The starting design was a 79-residue minibinder against a class I SAM-dependent methyltransferase from Bradyrhizobium japonicum, possibly just one domain of that enzyme. All structures and binding outcomes described here came from computation, not experiment.

Target sequence: MEQPSGHAENADQIAYWNGPSGQRWADRHAAQESLLGPIADVLIDRARPKPGERVLDVGCGSGATTFAFAKAVAPDGFALGLDVSDPMLSQARAFAPKGLPLDFVLADATVHPFEPVSFDLLASRFGVMFFADPVASFTNLRRALKPSGRLPPP

Starting design: QLPFSYKELKEFAEKQGSDMFFHPIKINGDYYPLFIPGKFTEEEKKLLKSDEVDEIEFDESLLNEDEKDFFDRMRYIEV

Folding the sequences together gives this model.
Amino acid sequence: MEQPSGHAENADQIAYWNGPSGQRWADRHAAQESLLGPIADVLIDRARPKPGERVLDVGCGSGATTFAFAKAVAPDGFALGLDVSDPMLSQARAFAPKGLPLDFVLADATVHPFEPVSFDLLASRFGVMFFADPVASFTNLRRALKPSGRLPPP
Amino acid sequence: QLPFSYKELKEFAEKQGSDMFFHPIKINGDYYPLFIPGKFTEEEKKLLKSDEVDEIEFDESLLNEDEKDFFDRMRYIEV
Repeated sequence: MEQPSGHAENADQIAYWNGPSGQRWADRHAAQESLLGPIADVLIDRARPKPGERVLDVGCGSGATTFAFAKAVAPDGFALGLDVSDPMLSQARAFAPKGLPLDFVLADATVHPFEPVSFDLLASRFGVMFFADPVASFTNLRRALKPSGRLPPP
Repeated sequence: QLPFSYKELKEFAEKQGSDMFFHPIKINGDYYPLFIPGKFTEEEKKLLKSDEVDEIEFDESLLNEDEKDFFDRMRYIEV
């Protein structure tokens, strides 16, 4: 089983999501999208993705939110789904609608070398709640986010 | 268990600037955070900071044990 390079303090979460539990989650894709779809709808509605924007979907799981973001920003935008779970991303890639501007990365958001200032929007349906070191994680995510048109970067 | 409380997470995100938002959502009577940092207009920020809380309900008996444990861990936790 492939596992991403990760922050040492995230090792237990990475092991969980890449072991038998992660596979059970991946196998439940259809049931989860039926039950949890309304949560994704709220995330999309509040995030207000716009055509042409670049979105980073942290903890994307089996990809439903990444698909929705990609549809919202298409054709000139882009959605990148990031997850630590190989079983979950295998489902995301298998179910991804063709022709959408999206991709998936197996990575730990705390240490992933994002291209700086690349994203208009970061979004997470619960994925950020698993960070063992929130200072490191948010620092890394902040670098990937473009400066606000209304608020300069810190 | 989450490695830190929702309060600690929210305070840290706010220190990163006004573009680092959590939005509360109520699911089956319990509160959960959605993370939505981004470039927003002032009108959009007003909507994100509204006192209105999105509410969703579904039949929890349809969740398996892994999923129930997930929601138990994701609820607001004070430590």

The binder's second strand ran alongside a target strand, with Phe35 and Pro37 making backbone hydrogen bonds to the target's Ser124 and Leu122. Its first strand and third helix covered hydrophobic target residues, including Ile39, Phe126, Val128 and Phe138. Around the edges, acidic binder residues paired with the target's Arg24, Arg28, Arg46, Arg48 and Lys50. Each step was compared with the template, the best design up to that point.

Step 1 changed phenylalanine 22 to glutamate and was predicted to impair binding. The ring, on the first strand, had rested against the target's Val128 and Phe138, whereas glutamate found no lasting partner. Binder Pro37 also lost its backbone hydrogen bond. A charged group was probably a poor match for this nonpolar patch.

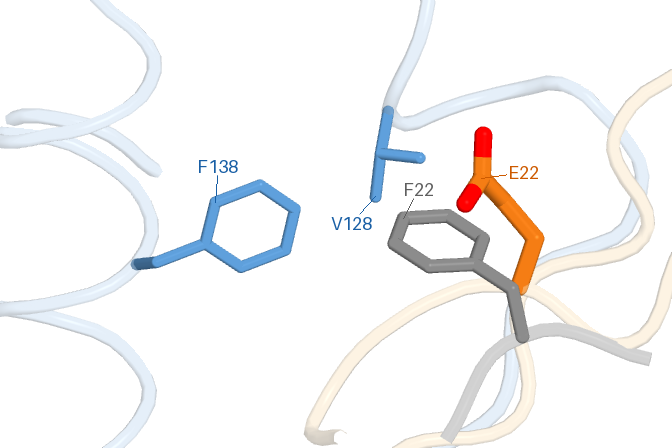
Phenylalanine 22 to glutamate beside target Val128 and Phe138, with the old side chain in gray, the new one in orange and target residues in blue. Each close-up shows one of several predicted models, with close polar atoms joined by dashes; only those that persist from model to model count as bonds in the text.

Step 2, isoleucine 56 to tryptophan, ranked worse. Both versions of this loop residue touched the target's Pro38, Ile39 and Val42, but binder Ile25 lost target Val42 and binder Phe58 shifted its packing. The larger ring may have displaced its neighbours.

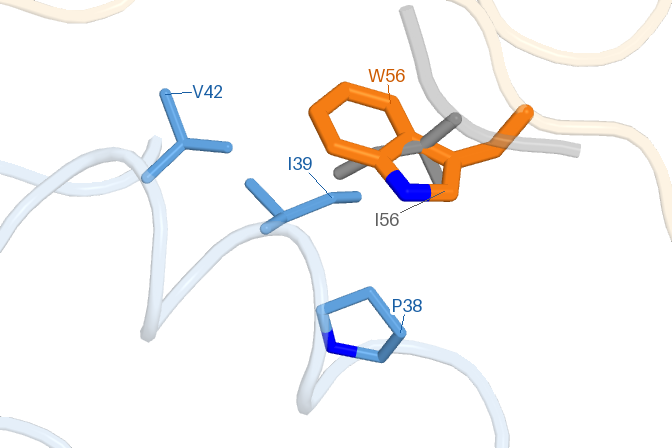
Isoleucine 56 to tryptophan, with target Pro38, Ile39 and Val42.

In step 3, glutamate 67 to lysine was expected to give a far weaker binder. From the third helix, glutamate had lain against target Trp25, formed a salt bridge with Arg28 and hydrogen-bonded to Gln32. The variant could not be placed reliably, plausibly because attraction to that arginine had become repulsion.

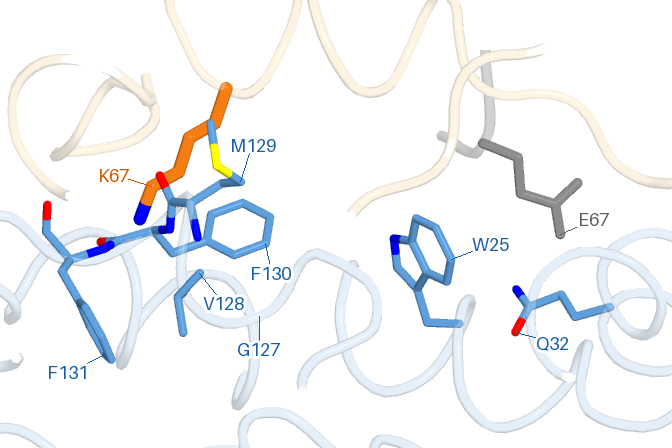
Glutamate 67 to lysine, laid onto the earlier design's pose, with target residues including Trp25, Gln32 and Phe130.

Step 4 combined phenylalanine 35 to aspartate, glutamate 67 to aspartate and phenylalanine 70 to glutamate, and ranked far worse. No dependable binding position emerged. Phe35 had covered target Val128 and Phe138, and Phe70 had sat among target Trp17, Trp25, Phe126 and Phe130. Burying acids there was probably costly, though the three effects could not be separated.

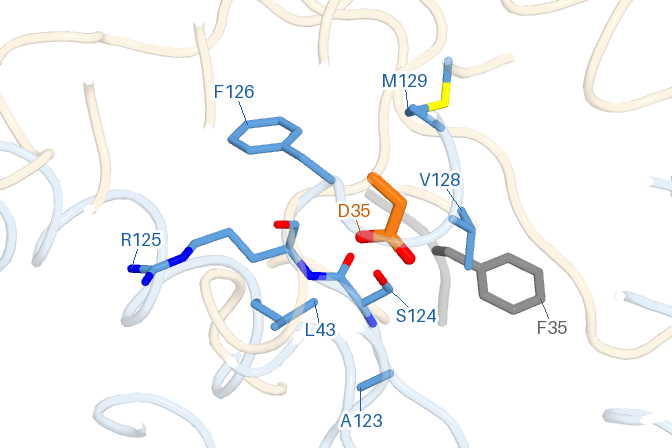
Phenylalanine 35 to aspartate, laid onto the earlier design's pose, with target residues including Ser124, Phe126 and Val128.

Changing leucine 34 to valine in step 5 was predicted to weaken binding. Leucine had reached the target's Leu43 and Arg125 from the second strand, while valine kept only Leu43. The shorter side chain apparently left this space underfilled.

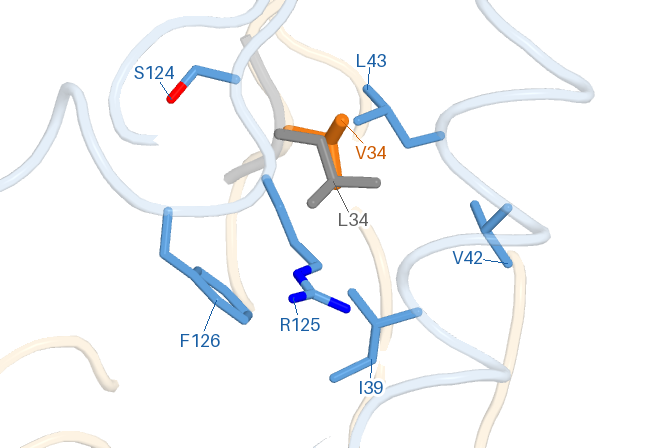
Leucine 34 to valine, with target residues including Leu43, Arg125 and Phe126.

Step 6 changed leucine 9 to methionine, phenylalanine 35 to proline and glutamate 67 to arginine. It was predicted to impair binding severely, and its placement on the target was uncertain. Leu9 had only grazed target Met129, making the other changes likelier causes. Proline lacks the backbone NH used in strand pairing, and arginine brought a like charge toward target Arg28.

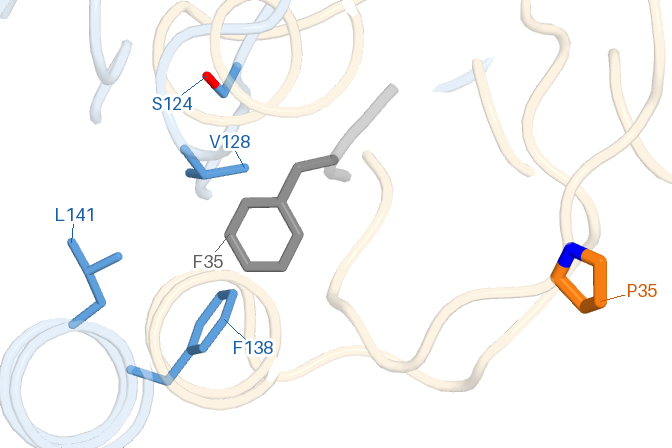
Phenylalanine 35 to proline, laid onto the earlier design's pose, with target Ser124, Val128, Phe138 and Leu141.

Step 7, leucine 2 to phenylalanine with phenylalanine 35 to glutamine, ranked worse. Phe2 made fuller contact with target Met129. Gln35 retained the backbone bond to target Ser124 and still touched Val128 and Phe138, but no longer packed against Ser124. An amide may have suited this hydrophobic surface less well, although neither change was tested alone.

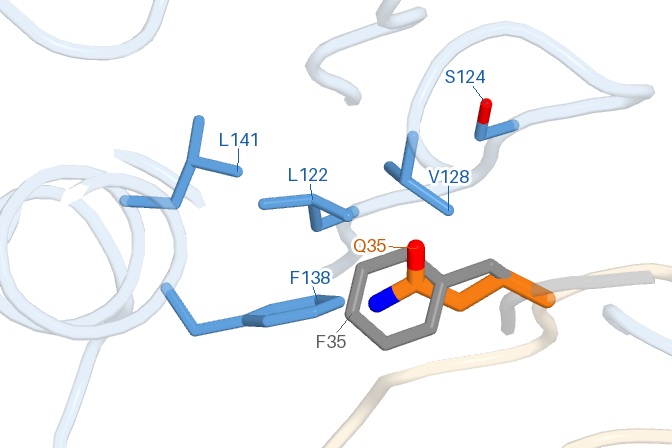
Phenylalanine 35 to glutamine, with target residues including Ser124, Val128 and Phe138.

With glutamate 44 to tryptophan, step 8 was expected to be a weaker binder. The glutamate, in the second helix, had formed salt bridges with the target's Arg48 and Lys50. Tryptophan made no persistent contact, so the lost charge pairing was the likely cost.

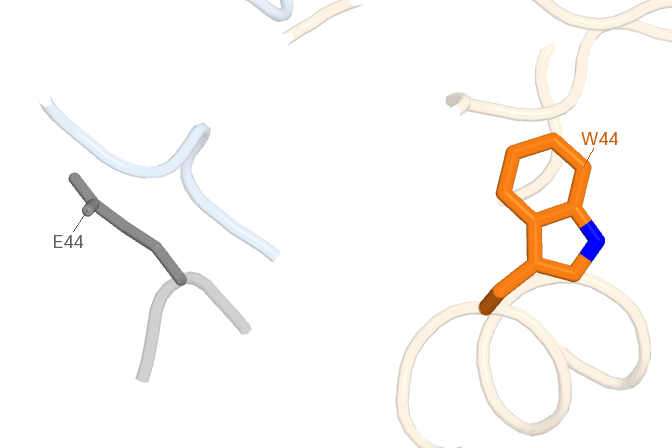
Glutamate 44 to tryptophan, with the old binder laid onto the new pose and no target residue near enough to draw.

Step 9 changed proline 37 to alanine and was predicted to improve binding greatly. Like proline, alanine packed against target Leu122 and hydrogen-bonded to its backbone. Binder Phe35 now reached Leu122 too, while some packing elsewhere was lost. These contacts hardly explained so large a gain, but removing proline's rigid ring may have let the strand settle better. This design became the template.

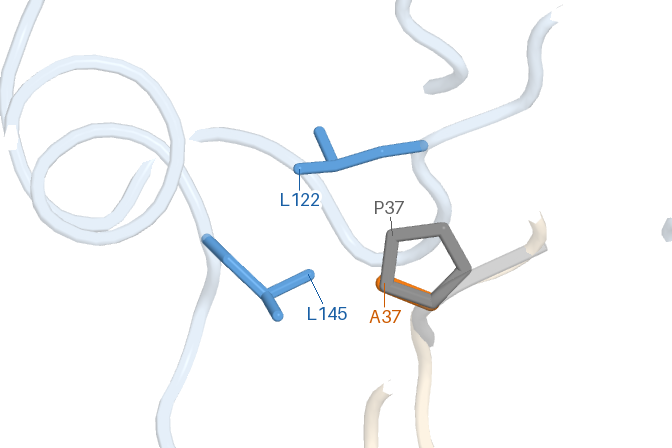
Proline 37 to alanine, with target Leu122 and Leu145.

Step 10, tyrosine 32 to methionine, ranked about the same and was not kept. Either side chain lay against target Phe126, suggesting that this second-strand position did not need an aromatic ring.

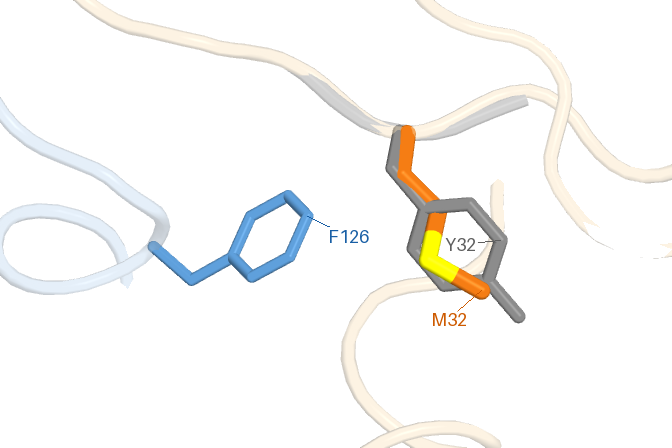
Tyrosine 32 to methionine, with target Phe126.

In step 11, asparagine 64 to tyrosine left predicted binding essentially unchanged. Tyrosine leaned on target Arg28, which the loop asparagine had by now only brushed, but binder Asp66 lost contact with target Trp25. The template stayed as it was.

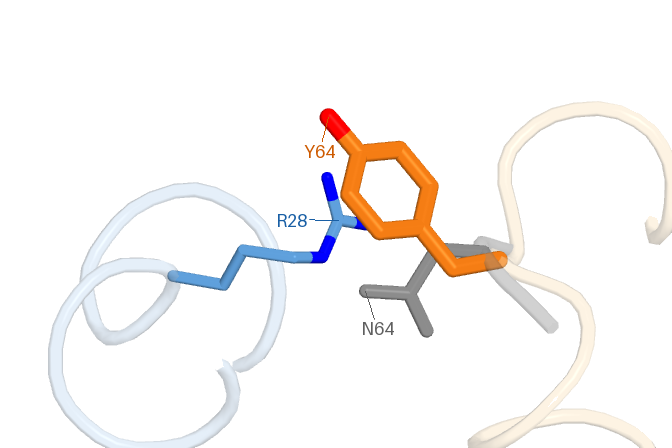
Asparagine 64 to tyrosine, with target Arg28.

Step 12 paired phenylalanine 40 to arginine with asparagine 64 to serine, and was expected to be a stronger binder. In the template, Phe40 had touched target Ala47 from a loop. Arginine hydrogen-bonded to the backbone of target Ala47 and Arg48 and formed a salt bridge with Glu53, despite the nearby positive charge of Lys50. Ser64 rested against target Arg28. The new polar bonds offered a plausible explanation, but neither change was isolated. Both entered the template.

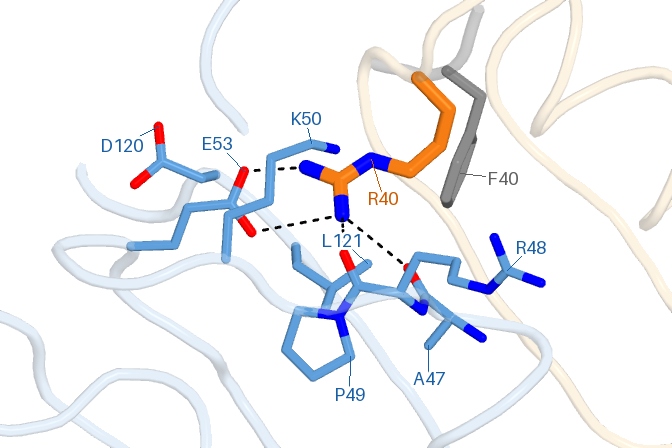
Phenylalanine 40 to arginine, with target residues including Ala47, Arg48, Lys50 and Glu53.

Step 13 brought together tyrosine 32 to histidine, leucine 62 to tyrosine and arginine 73 to isoleucine, and ranked far worse. The old residues had packed against target Phe126, Leu35 and Phe130 respectively, and the Leu62 backbone had bonded to target Arg28. With no trustworthy model of the new complex, the cause remained unresolved.

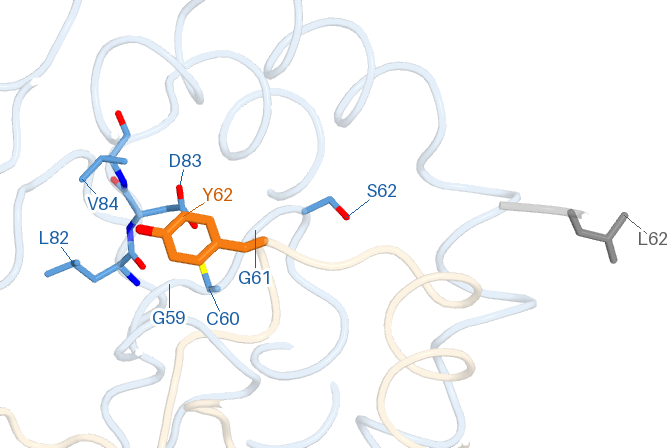
Leucine 62 to tyrosine, laid onto the earlier design's pose, with target residues including Cys60, Ser62 and Asp83.

Tyrosine 6 to phenylalanine, in step 14, made little difference to predicted binding and was set aside. Neither version of this first-helix residue had a regular target contact.

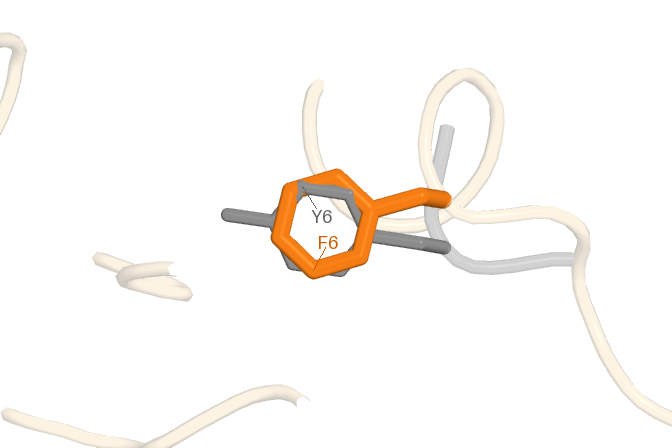
Tyrosine 6 to phenylalanine, with no target residue near enough to draw.

Step 15 combined tyrosine 6 to phenylalanine with aspartate 30 to phenylalanine and isoleucine 77 to glutamate, and ranked better. None of these positions touched the target consistently, before or after, so contacts did not explain the gain. Since Phe6 alone had been neutral, the other changes or the combination may have helped through the binder's own fold. All three were carried forward.

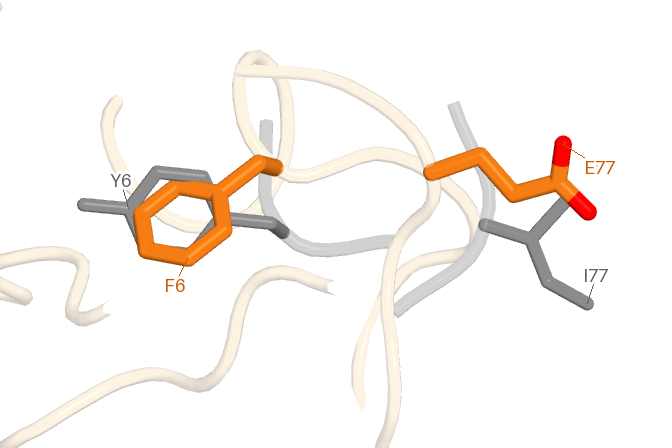
Tyrosine 6 to phenylalanine and isoleucine 77 to glutamate, with no target residue near enough to draw.

Step 16, alanine 37 to tyrosine plus leucine 47 to methionine, was expected to bind about as well as the template. Tyr37 kept the backbone bond to target Leu122 and also reached Arg142 and Leu145, while Met47 packed more fully against target Arg48. However, binder Gln16 and Asp19 lost their bonds to target Arg142, perhaps offsetting the gains. The pair was not adopted, but it suggested that position 37 did not have to be small.

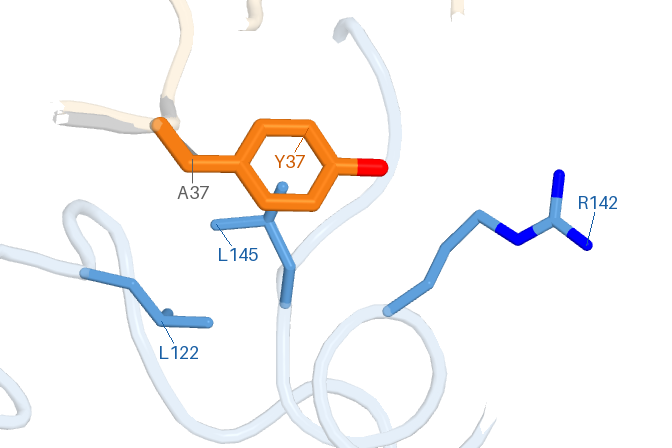
Alanine 37 to tyrosine, with target Leu122, Arg142 and Leu145.

Step 17 changed aspartate 54 to tryptophan and ranked about level, leaving the template in place. This loop position gave up its salt bridge to target Arg46, kept contact with Val42 and gained Asp45. The added packing may have compensated for the charge pair.

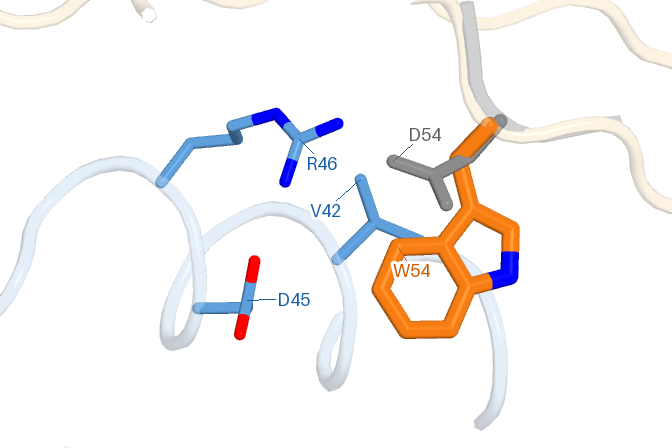
Aspartate 54 to tryptophan, with target Val42, Asp45 and Arg46.

In step 18, glutamate 44 to aspartate, leucine 63 to valine and phenylalanine 71 to tyrosine were together predicted to impair binding. Asp44 paired with target Arg48 and Lys50, and Val63 touched target Leu35. Tyr71, in the third helix, hydrogen-bonded to target Gln32 and kept Leu36 but lost Ile39 and Phe126. Binder Ile25 and Ile27 also lost target Phe126. The hydroxyl may have drawn the ring out of this hydrophobic cluster, though it was not tested separately.

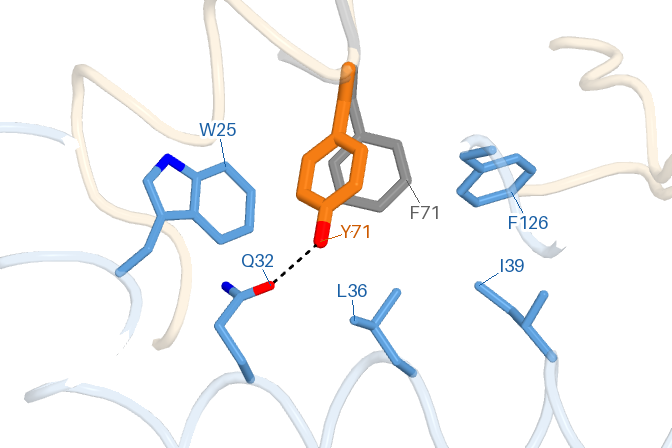
Phenylalanine 71 to tyrosine, with target residues including Gln32, Leu36, Ile39 and Phe126.

Step 19 changed histidine 23 to arginine and serine 64 back to asparagine, with no appreciable effect on predicted binding. Arg23, on the first strand, still packed against target Arg46 but replaced a hydrogen bond with a nearby like charge. Asn64 had only slight contact with target Arg28. Neither change was kept.

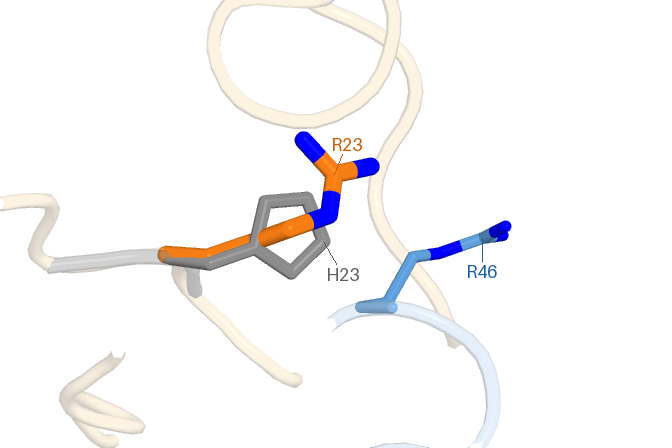
Histidine 23 to arginine, with target Arg46.

The best design was therefore the template from step 15, carrying Phe6, Phe30, Ala37, Arg40, Ser64 and Glu77. It ranked far better than the start, and its interface was predicted with confidence.

Final design: QLPFSFKELKEFAEKQGSDMFFHPIKINGFYYPLFIAGKRTEEEKKLLKSDEVDEIEFDESLLSEDEKDFFDRMRYEEV

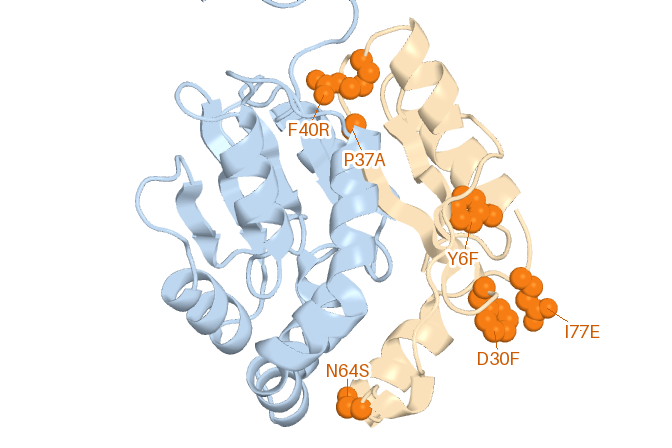
The whole final complex, with the target in pale blue, the binder in pale orange and side chains that differ from the start as orange spheres.

Overall, the predictions favored a binder strand paired with the target's Leu122 and Ser124, flanked by well-fitted hydrophobic side chains. On the binder, that meant phenylalanines at 22 and 35 over target Val128 and Phe138, leucine at 34, isoleucine at 56, and phenylalanines at 70 and 71 around target Phe126, although support for 35, 70 and 71 came only from combined changes. Alanine in place of proline at 37 gave the clearest single gain.

At the rim, the predictions favored acids at binder positions 44 and 67, facing target Arg48, Lys50 and Arg28, and probably arginine at 40, facing target Glu53. Binder positions 32, 54 and 64 accepted some variation. The predictions disfavored proline in the pairing strand, charged or polar groups on the hydrophobic patches, a positive charge at 67, a shorter side chain at 34, and tryptophan at 44 or 56.